Fitting a helical minibinder to the surface of RuvC

A protein surface that mixes greasy side chains, charges and exposed backbone poses an awkward chemical problem. A binder has to cover the nonpolar parts while compensating every polar group for the water it loses. The surface here belonged to RuvC from Actinomycetes, an endonuclease that cuts crossover junctions in DNA, and the binder was an 84-residue helical miniprotein. All the structures and binding outcomes below were computed, and none came from an assay.

The target sequence: MNHEGLRVMGIDPGLTRCGLSVVQAGRGRTVYPVSVGVVRTPPDAELAERLLRLSKAVGEWMDEYTPDVIAIERVFERGNVSTVMNTAHAVGVLILAAAERGLPVHMYTPSEVKKAISGNGRADKKQMTVMITRILGLGEPPKPADAADALSLAVCHCWRAPMLMRAQSQYSEQELEKRRRVQQGKLGKAKSTYNAEQAQSHASDPAKAAHPSQFQRTDTN

The starting binder: SRLYRRFKRIMRNTGMFGERHVRFIYGEMYRVLRRWLRKTKDPKERRVIRKLMREVKRVAKKSPHNKKALERLVKKILRELKKL

In silico complex, binder last:
């Protein structure tokens, strides 16, 4: 069951081409496409200029669409050093843009996304495009392929978020109860600084990864 | 303008959207216009945006699942925004 109303921005990272999507979870497993696009930067421009363009474009999407959460593809090292470094720079910019806005980031491997969307962690691009088109009830397949990948990421998170939030809640309550027992046993009178809202904002550091407990939303339900 | 670019993106995406999404997309269009209305102080721009918001509501009520009606509405909005 989806978290109805959850708005997810999916990002397929890349310095030359960065796929963007925004979707909103409906009832059951329904997902509504809100927008798709691709950010392009000139490959012959200076690195700083390319990163600035990416940062501005992604930030504008975050400000315009007001997502609740960012889903980014976790990319394994592939290809030459230059390509790997460029992708890493792009991901860093994406995480920073989210952090500046207090937005949690979840990362998914290609295999995780493929398994969520098609049931097959080794699905090819054609299979993924067919599945995402069917899942979203699109009138035609998304183009370019970067859009399909970005949509798949966003849908993956829509379907994973309820399970992640449930597991996080159970762990958090168990951890808090454990801390209460330890604190009482040690006769500590000092007030705990486990302020959930401030700690959650700080603990939402995207660089510490996509673990829900570090990106759990504050008590804003 | 950023509002014009936003609707250009909606137009680009309409080919992809299915008929079951049309009502949701009208809602998104209304939200975009309302947010822009809250930001702008220019009386002429505000008047145009309010007019467009009323048009979105009207078409959404009349044609909640008609993709062609949605596309026509987006084209009309783009023409009006170009005048600003």
């Amino acid at each position: 069951m989806n978290h109805e109303g959850l708005r997810v921005m999916g990002i397929d990272p890349g310095l030359t081409r960065c796929g963007l999507s925004v979707v909103q979870a409906g009832r059951g497993r329904t997902v509504y496409p809100v927008s798709v696009g691709v950010v392009r930067t000139p490959p012959d421009a200076e690195l700083a200029e390319r990163l600035l363009r990416l940062s501005k474009a992604v930030g504008e999407w975050m400000d315009e669409y007001t997502p609740d959460v960012i889903a980014i593809e976790r990319v394994f090292e592939r290809g030459n050093v230059s390509t790997v470094m460029n992708t890493a720079h792009a991901v860093g910019v994406l995480i920073l843009a989210a952090a500046e806005r207090g937005l949690p980031v979840h990362m998914y491997t290609p295999s995780e996304v493929k398994k969520a969307i098609s049931g097959n962690g080794r699905a090819d691009k054609k299979q993924m495009t067919v599945m995402i088109t069917r899942i979203l009830g699109l009138g035609e397949p998304p183009k370019p392929a970067d859009a399909a990948d970005a949509l798949s990421l966003a849908v993956c998170h829509c379907w994973r978020a309820p399970m992640l939030m449930r597991a996080q809640s159970q762990y958090s309550e168990q951890e808090l109860e454990k801390r209460r027992r330890v604190q009482q046993g040690k006769l500590g009178k000092a007030k705990s600084t486990y302020n959930a809202e401030q700690a959650q904002s700080h603990a939402s550091d995207p660089a510490k990864a996509a673990h829900p407990s570090q990106f759990q939303r504050t008590d804003t339900n | 303008s950023r509002l014009y670019r936003r609707f250009k993106r909606i137009m680009r995406n309409t080919g992809m959207f299915g008929e079951r999404h049309v009502r949701f997309i009208y809602g998104e269009m209304y939200r975009v216009l309302r947010r822009w209305l809250r930001k702008t102080k220019d009386p002429k721009e505000r008047r145009v945006i309010r007019k467009l918001m009323r048009e979105v509501k009207r078409v959404a009520k009349k044609s909640p699942h008609n993709k062609k009606a949605l596309e026509r509405l987006v084209k009309k909005i783009l023409r009006e925004l170009k005048k600003l």

In the starting model, the binder's first two helices and the loop between them lay across the target's strand residues Y32 to V36. On one side they reached a target helix carrying W61, E64 and Y65, and on the other a helix end and loop running from I135 to P142. A script chose the mutations, and each mutant was built on and compared with the best design so far, called the working design.

The first mutant was E71R, which on this prediction would make binding stronger. Position 71, in the binder's fourth helix, had no steady contact with the target as either glutamate or arginine, and the binder's R6 lost a hydrogen bond to target Y65. The contacts therefore did not explain the gain, though a charge reversal can act at a distance. E71R entered the working design.

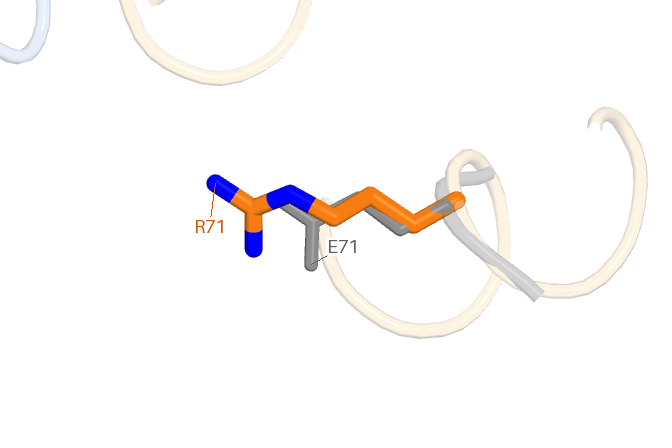
E71R, with no target residue near enough to draw; close-ups show the old side chain in gray, the new one in orange and target residues in blue. In every panel, a dashed line is a polar contact in that particular model; the text goes by what most predictions agree on, which may be fewer bonds.

N13E/F17R/H21R, put simply, was predicted to make the binder stick far less tightly. Binder N13 had hydrogen-bonded to target S35 and the V36 backbone, F17 had rested on target P33, and H21 had touched target P33, G137 and L138 while bonding to the L136 backbone. The mutant could not be placed reliably on the target. Putting charges into this largely uncharged patch may have been costly, but no one mutation could be blamed, and all were dropped.

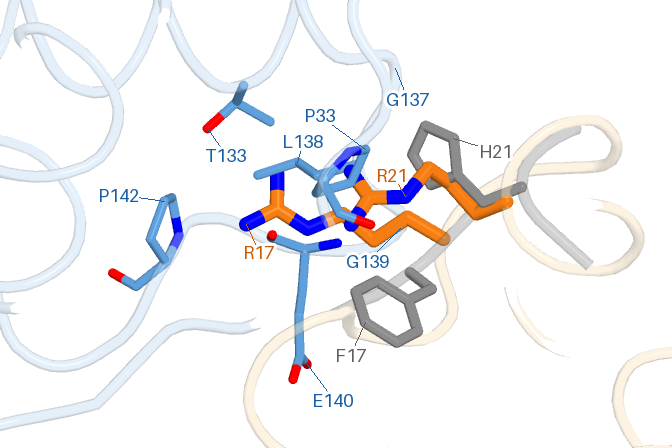
H21R and F17R laid onto the earlier pose, near target P33, G137, L138 and G139.

R9M was marked by the prediction as probably a worse binder. In the first helix, arginine had lain against target W61 and Y65 and hydrogen-bonded to Y65. Methionine only grazed those rings and target S35 and V36. Arginine's long chain and polar tip can both cover an aromatic ring and bond to a tyrosine hydroxyl, a combination methionine presumably could not match. R9 stayed.

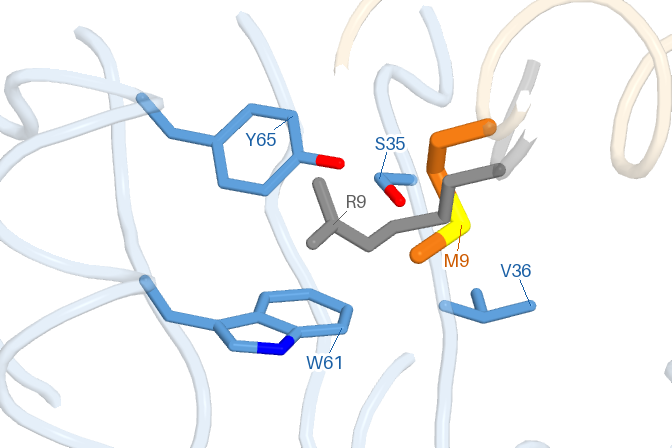
R9M beside target S35, V36, W61 and Y65.

M29A probably left the binder holding the target far less tightly, according to the calculation. Neither side chain at this second-helix position made steady target contact, yet the pose shifted. Binder N13 traded its bonds with target S35 and V36 for one to the V34 backbone, and binder R9 left target W61. The methionine may have supported the binder's own helix packing, and it was retained.

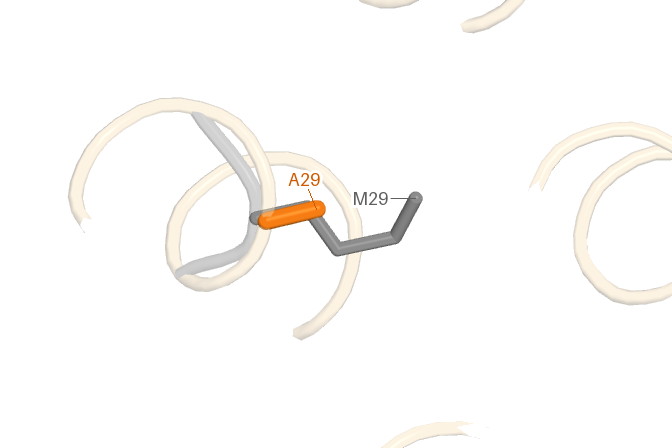
M29A, with the old binder laid onto the new pose and no target residue near enough to draw.

For I25L, the model indicated impaired binding. Isoleucine and leucine both just brushed target P33 from the second helix. Elsewhere, binder F17 gained contact with target V34, while binder R20 lost its hydrogen bond to the target L136 backbone. Moving the side chain's branch point may have nudged its neighbours without adding useful contact of its own. The working design kept I25.

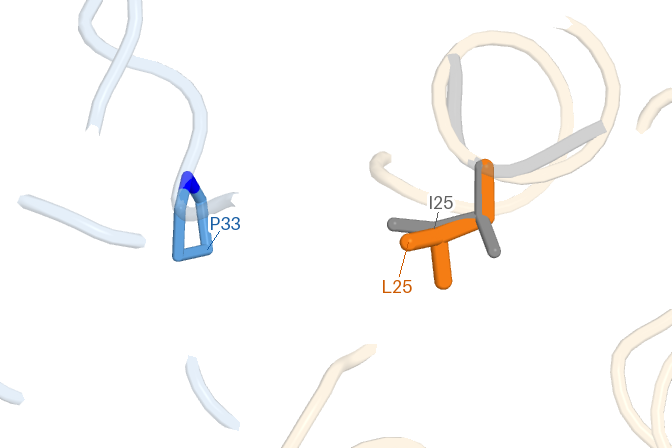
I25L near target P33, with the old binder laid onto the new pose.

In this binder, R9F was predicted to reduce binding sharply. Phenylalanine settled against target S35, giving up arginine's hold on target W61 and Y65. The pose shifted, and binder N13 and R20 lost bonds to the backbone of target V36 and L136, respectively. Together with R9M, this suggested that a nonpolar side chain was not enough here, even beside aromatic rings. It was discarded.

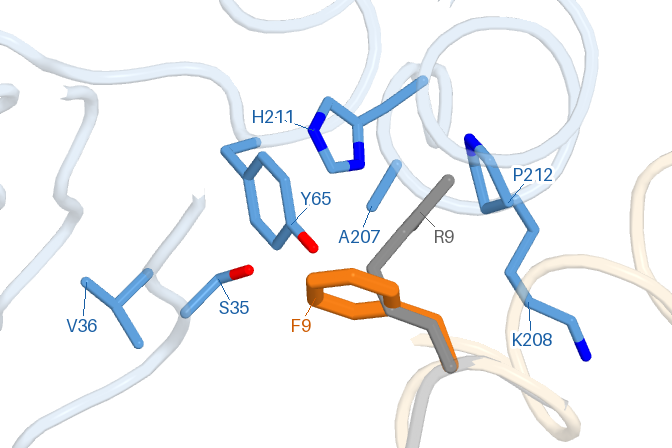
R9F near target S35, V36 and Y65, with the old binder laid onto the new pose.

H21N/W36Y/T40S would, on this prediction, strengthen binding. At the binder's position 21, asparagine kept histidine's contact with target P33 and bond to the L136 backbone, and exchanged packing against target G137 and L138 for a bond to the G137 backbone. Further along the second helix, W36 had made no steady contact, whereas Y36 leaned on target E64 and hydrogen-bonded to it. Binder loop position 40 stayed clear of the target either way. An amide suits exposed backbone and a hydroxyl suits a carboxylate, but the credit could not be divided. All three joined the working design.

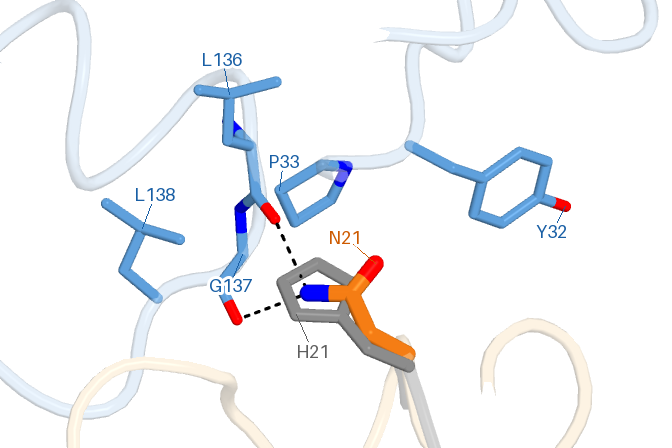
H21N among target Y32, P33, L136, G137 and L138.

F24V, in plain terms, was expected to loosen the binder's grip. From the second helix, phenylalanine had spanned target Q24, Y32 and V34, while valine reached only Y32. The pose shifted, and new contacts from binder R6, M16 and F17 did not make up the difference. A broad ring seemed better suited to covering these strands, so F24 remained.

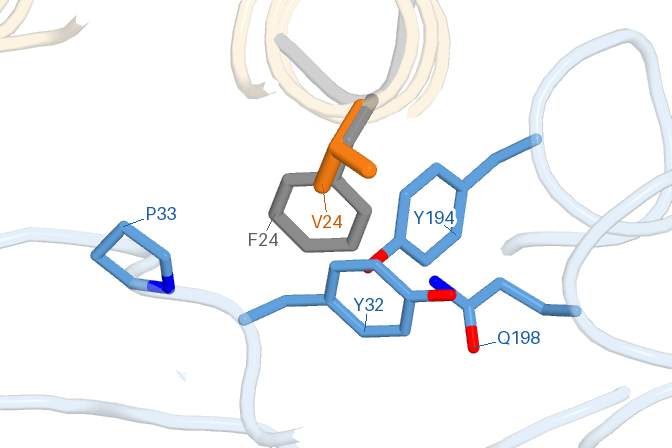
F24V near target Y32 and P33, with the old binder laid onto the new pose.

M16L came out of the prediction as probably a neutral change. At the end of the first helix, methionine had nestled against target V36, L138 and P142. Leucine exchanged V36 for target E140 and kept the rest, including the backbone-to-backbone hydrogen bond with target G139. A similarly sized hydrophobic group apparently served about as well, and the working design stayed as it was.

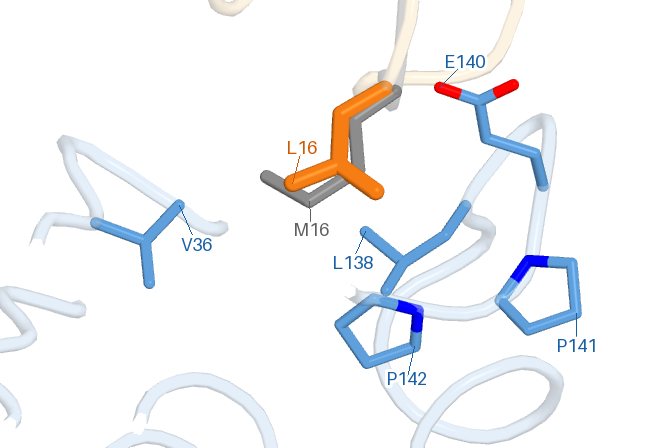
M16L among target V36, L138, E140, P141 and P142.

M16H probably weakened the binder's hold, going by the computed result. Histidine preserved the backbone bond to target G139 and added a hydrogen bond to target E140, but lost methionine's packing against target V36, L138 and P142. Set beside leucine, this implied that nonpolar contact was worth more here than an extra polar bond. M16 was kept.

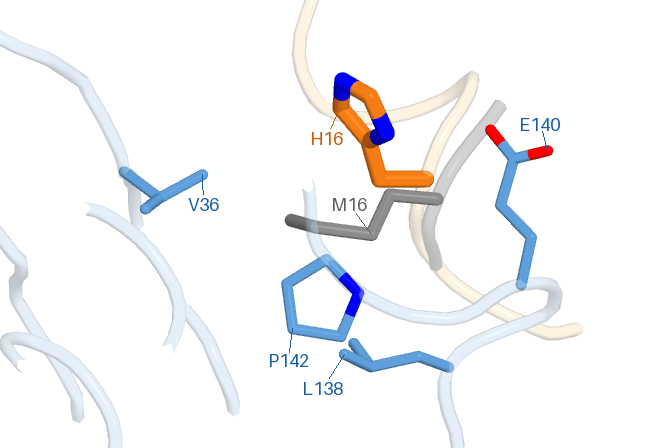
M16H beside target V36, L138, E140 and P142.

The modelled outcome for M16A/F17H/E28V was badly impaired binding. The binder adopted a different pose, in which A16 had no steady contact. H17 sat by target R7 and D68, where F17 had covered P33 and V34. Binder E28 had formed a salt bridge with target R7 and touched V34, but V28 lay against target D63 and T66. Removing hydrophobic anchors and a charge pair together may have erased what held the binder in register. None was carried forward.

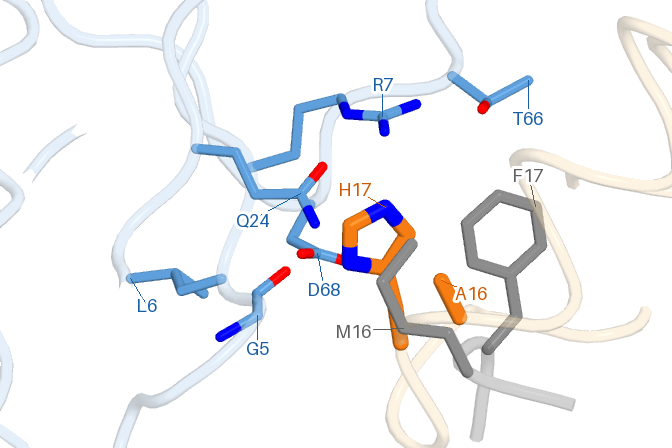
F17H and M16A, with the old binder laid onto the new pose and target R7, Q24, T66 and D68 drawn.

R6L/G18L/R35E was predicted to cut this binder's affinity steeply. Binder R6 had lain along target E64 and Y65 with a salt bridge to E64, and leucine hardly reached either. Binder R35 had also paired with E64 and bonded to its backbone, whereas E35, now sharing its charge, made no steady contact. In the binder's loop, L18 kept glycine's backbone bond to target G137 and added packing along G137 to G139. Losing the salt bridges was a plausible cause, though not an isolated one, and the mutant was set aside.

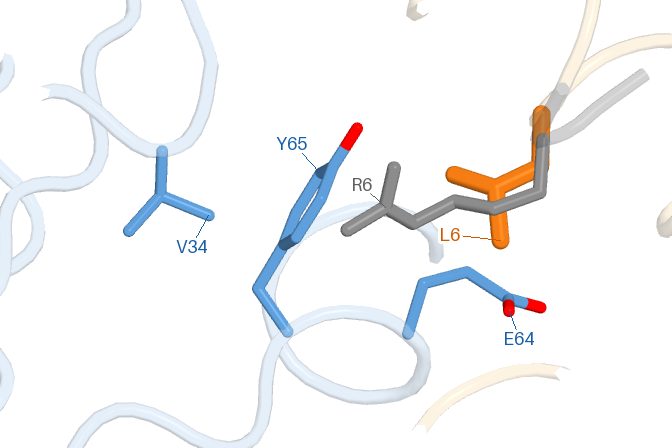
R6L near target V34, E64 and Y65.

On this prediction, R9K/R20S/F24A would make binding weaker. Binder K9 still touched target W61, but bonded to the target V36 backbone instead of Y65. Binder R20 had bonded to the backbone of target V31, I135 and L136 and lain against L136 and G137, while serine bonded only to the G137 backbone. Binder A24, like valine earlier, retained just target Y32. Each shorter side chain gave something up, so the loss could not be assigned to any one. The working design was unchanged.

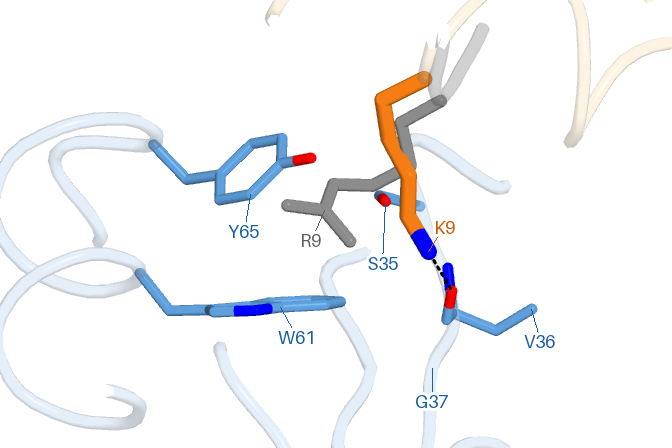
R9K beside target S35, V36, G37, W61 and Y65.

Put simply, F17Y/R20N/N21K was expected to leave the binder sticking much less tightly. Binder F17 had covered target P33 and V34, and binder R20 and N21 had bonded to the target backbone around L136. No dependable bound arrangement emerged, so there were no new contacts to compare. Like the earlier mutant that could not be placed, this one altered position 17 and put a long cation at 21, a suggestive overlap but no proof. It too was dropped.

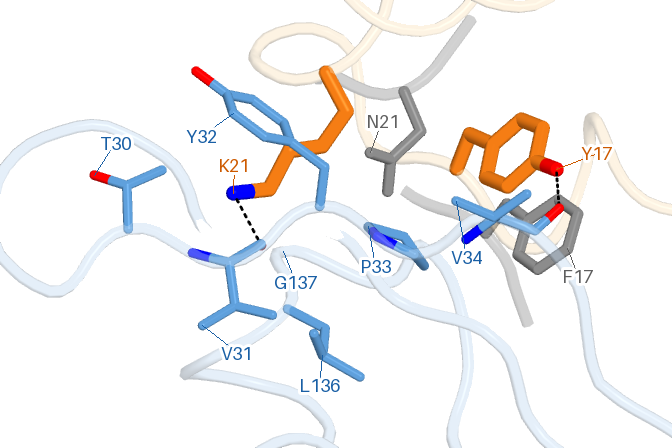
N21K and F17Y near target Y32, P33, V34, L136 and G137.

The prediction marked I25M as probably a better binder. Isoleucine had no steady target contact in the working design, whereas methionine reached target V34, although binder N21 lost its bond to the target G137 backbone. Since leucine had not helped earlier, the likely advantage was the reach and flexibility of an unbranched chain. I25M entered the working design.

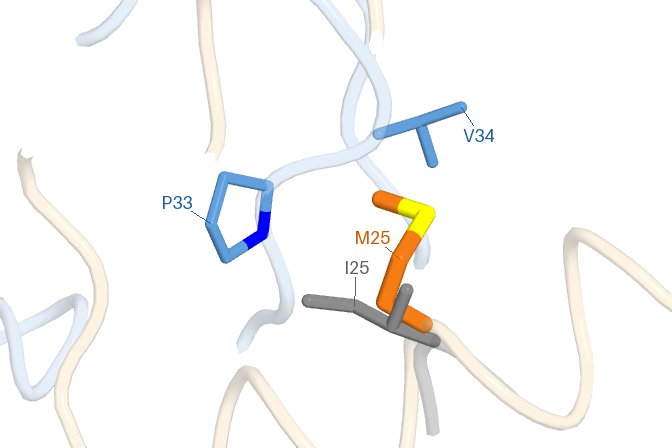
I25M beside target P33 and V34.

E19A was computed to leave binding probably about as tight as before. This position at the start of the second helix had no steady target contact with either side chain, and the loss of binder F17's contact with target P33 brought no clear penalty. The glutamate appeared to contribute little, but the mutation was not adopted.

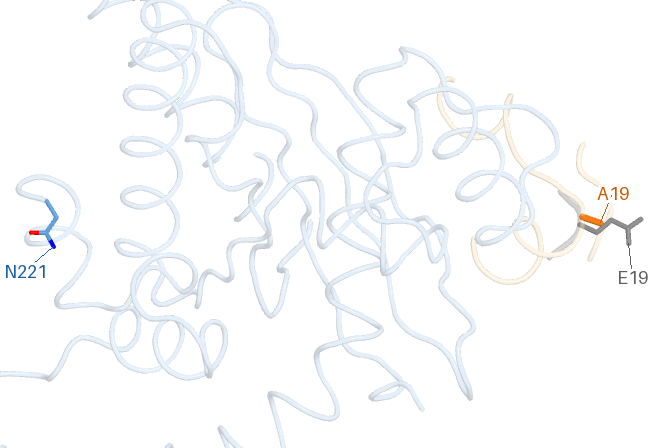
E19A with target N221.

The best design overall carried H21N/I25M/W36Y/T40S/E71R. It was predicted to bind far better than the starting design, with a confidently modelled interface.

Its sequence: SRLYRRFKRIMRNTGMFGERNVRFMYGEMYRVLRRYLRKSKDPKERRVIRKLMREVKRVAKKSPHNKKALRRLVKKILRELKKL

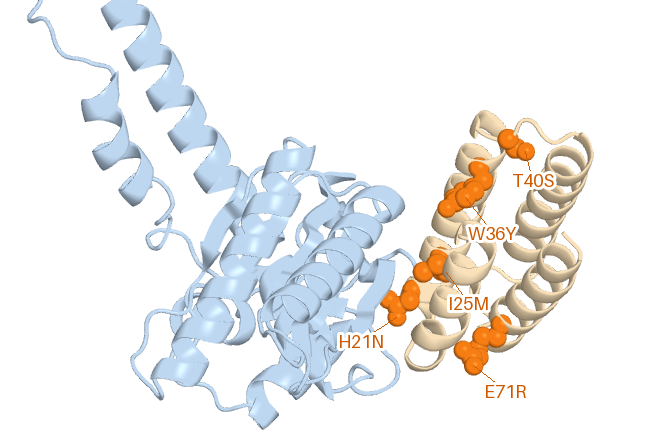
The final complex, with the target in pale blue, the binder in pale orange and the side chains that differ from the start as orange spheres.

For this target, the predictions favored a hydrophobic center with well-matched polar edges. Over the target's Y32 to V34 strand, that meant phenylalanine at binder position 24 and methionine at 25, with F17 alongside. Binder position 16 suited methionine or leucine against target L138 and P142, and position 9 suited arginine against target W61 and Y65.

Other preferences rested on contacts and combined mutations, so they were less certain. Binder N13, R20 and N21 supplied hydrogen bonds to exposed target backbone, R6, R35 and Y36 surrounded target E64, and E28 paired with target R7. Away from the interface, the predictions favored keeping the binder's M29 and placing arginine at 71. They argued against nonpolar replacements at binder position 9, histidine at 16, a small side chain at 24 and leucine at 25, and more tentatively against a long cation at 21 or an acid facing target E64.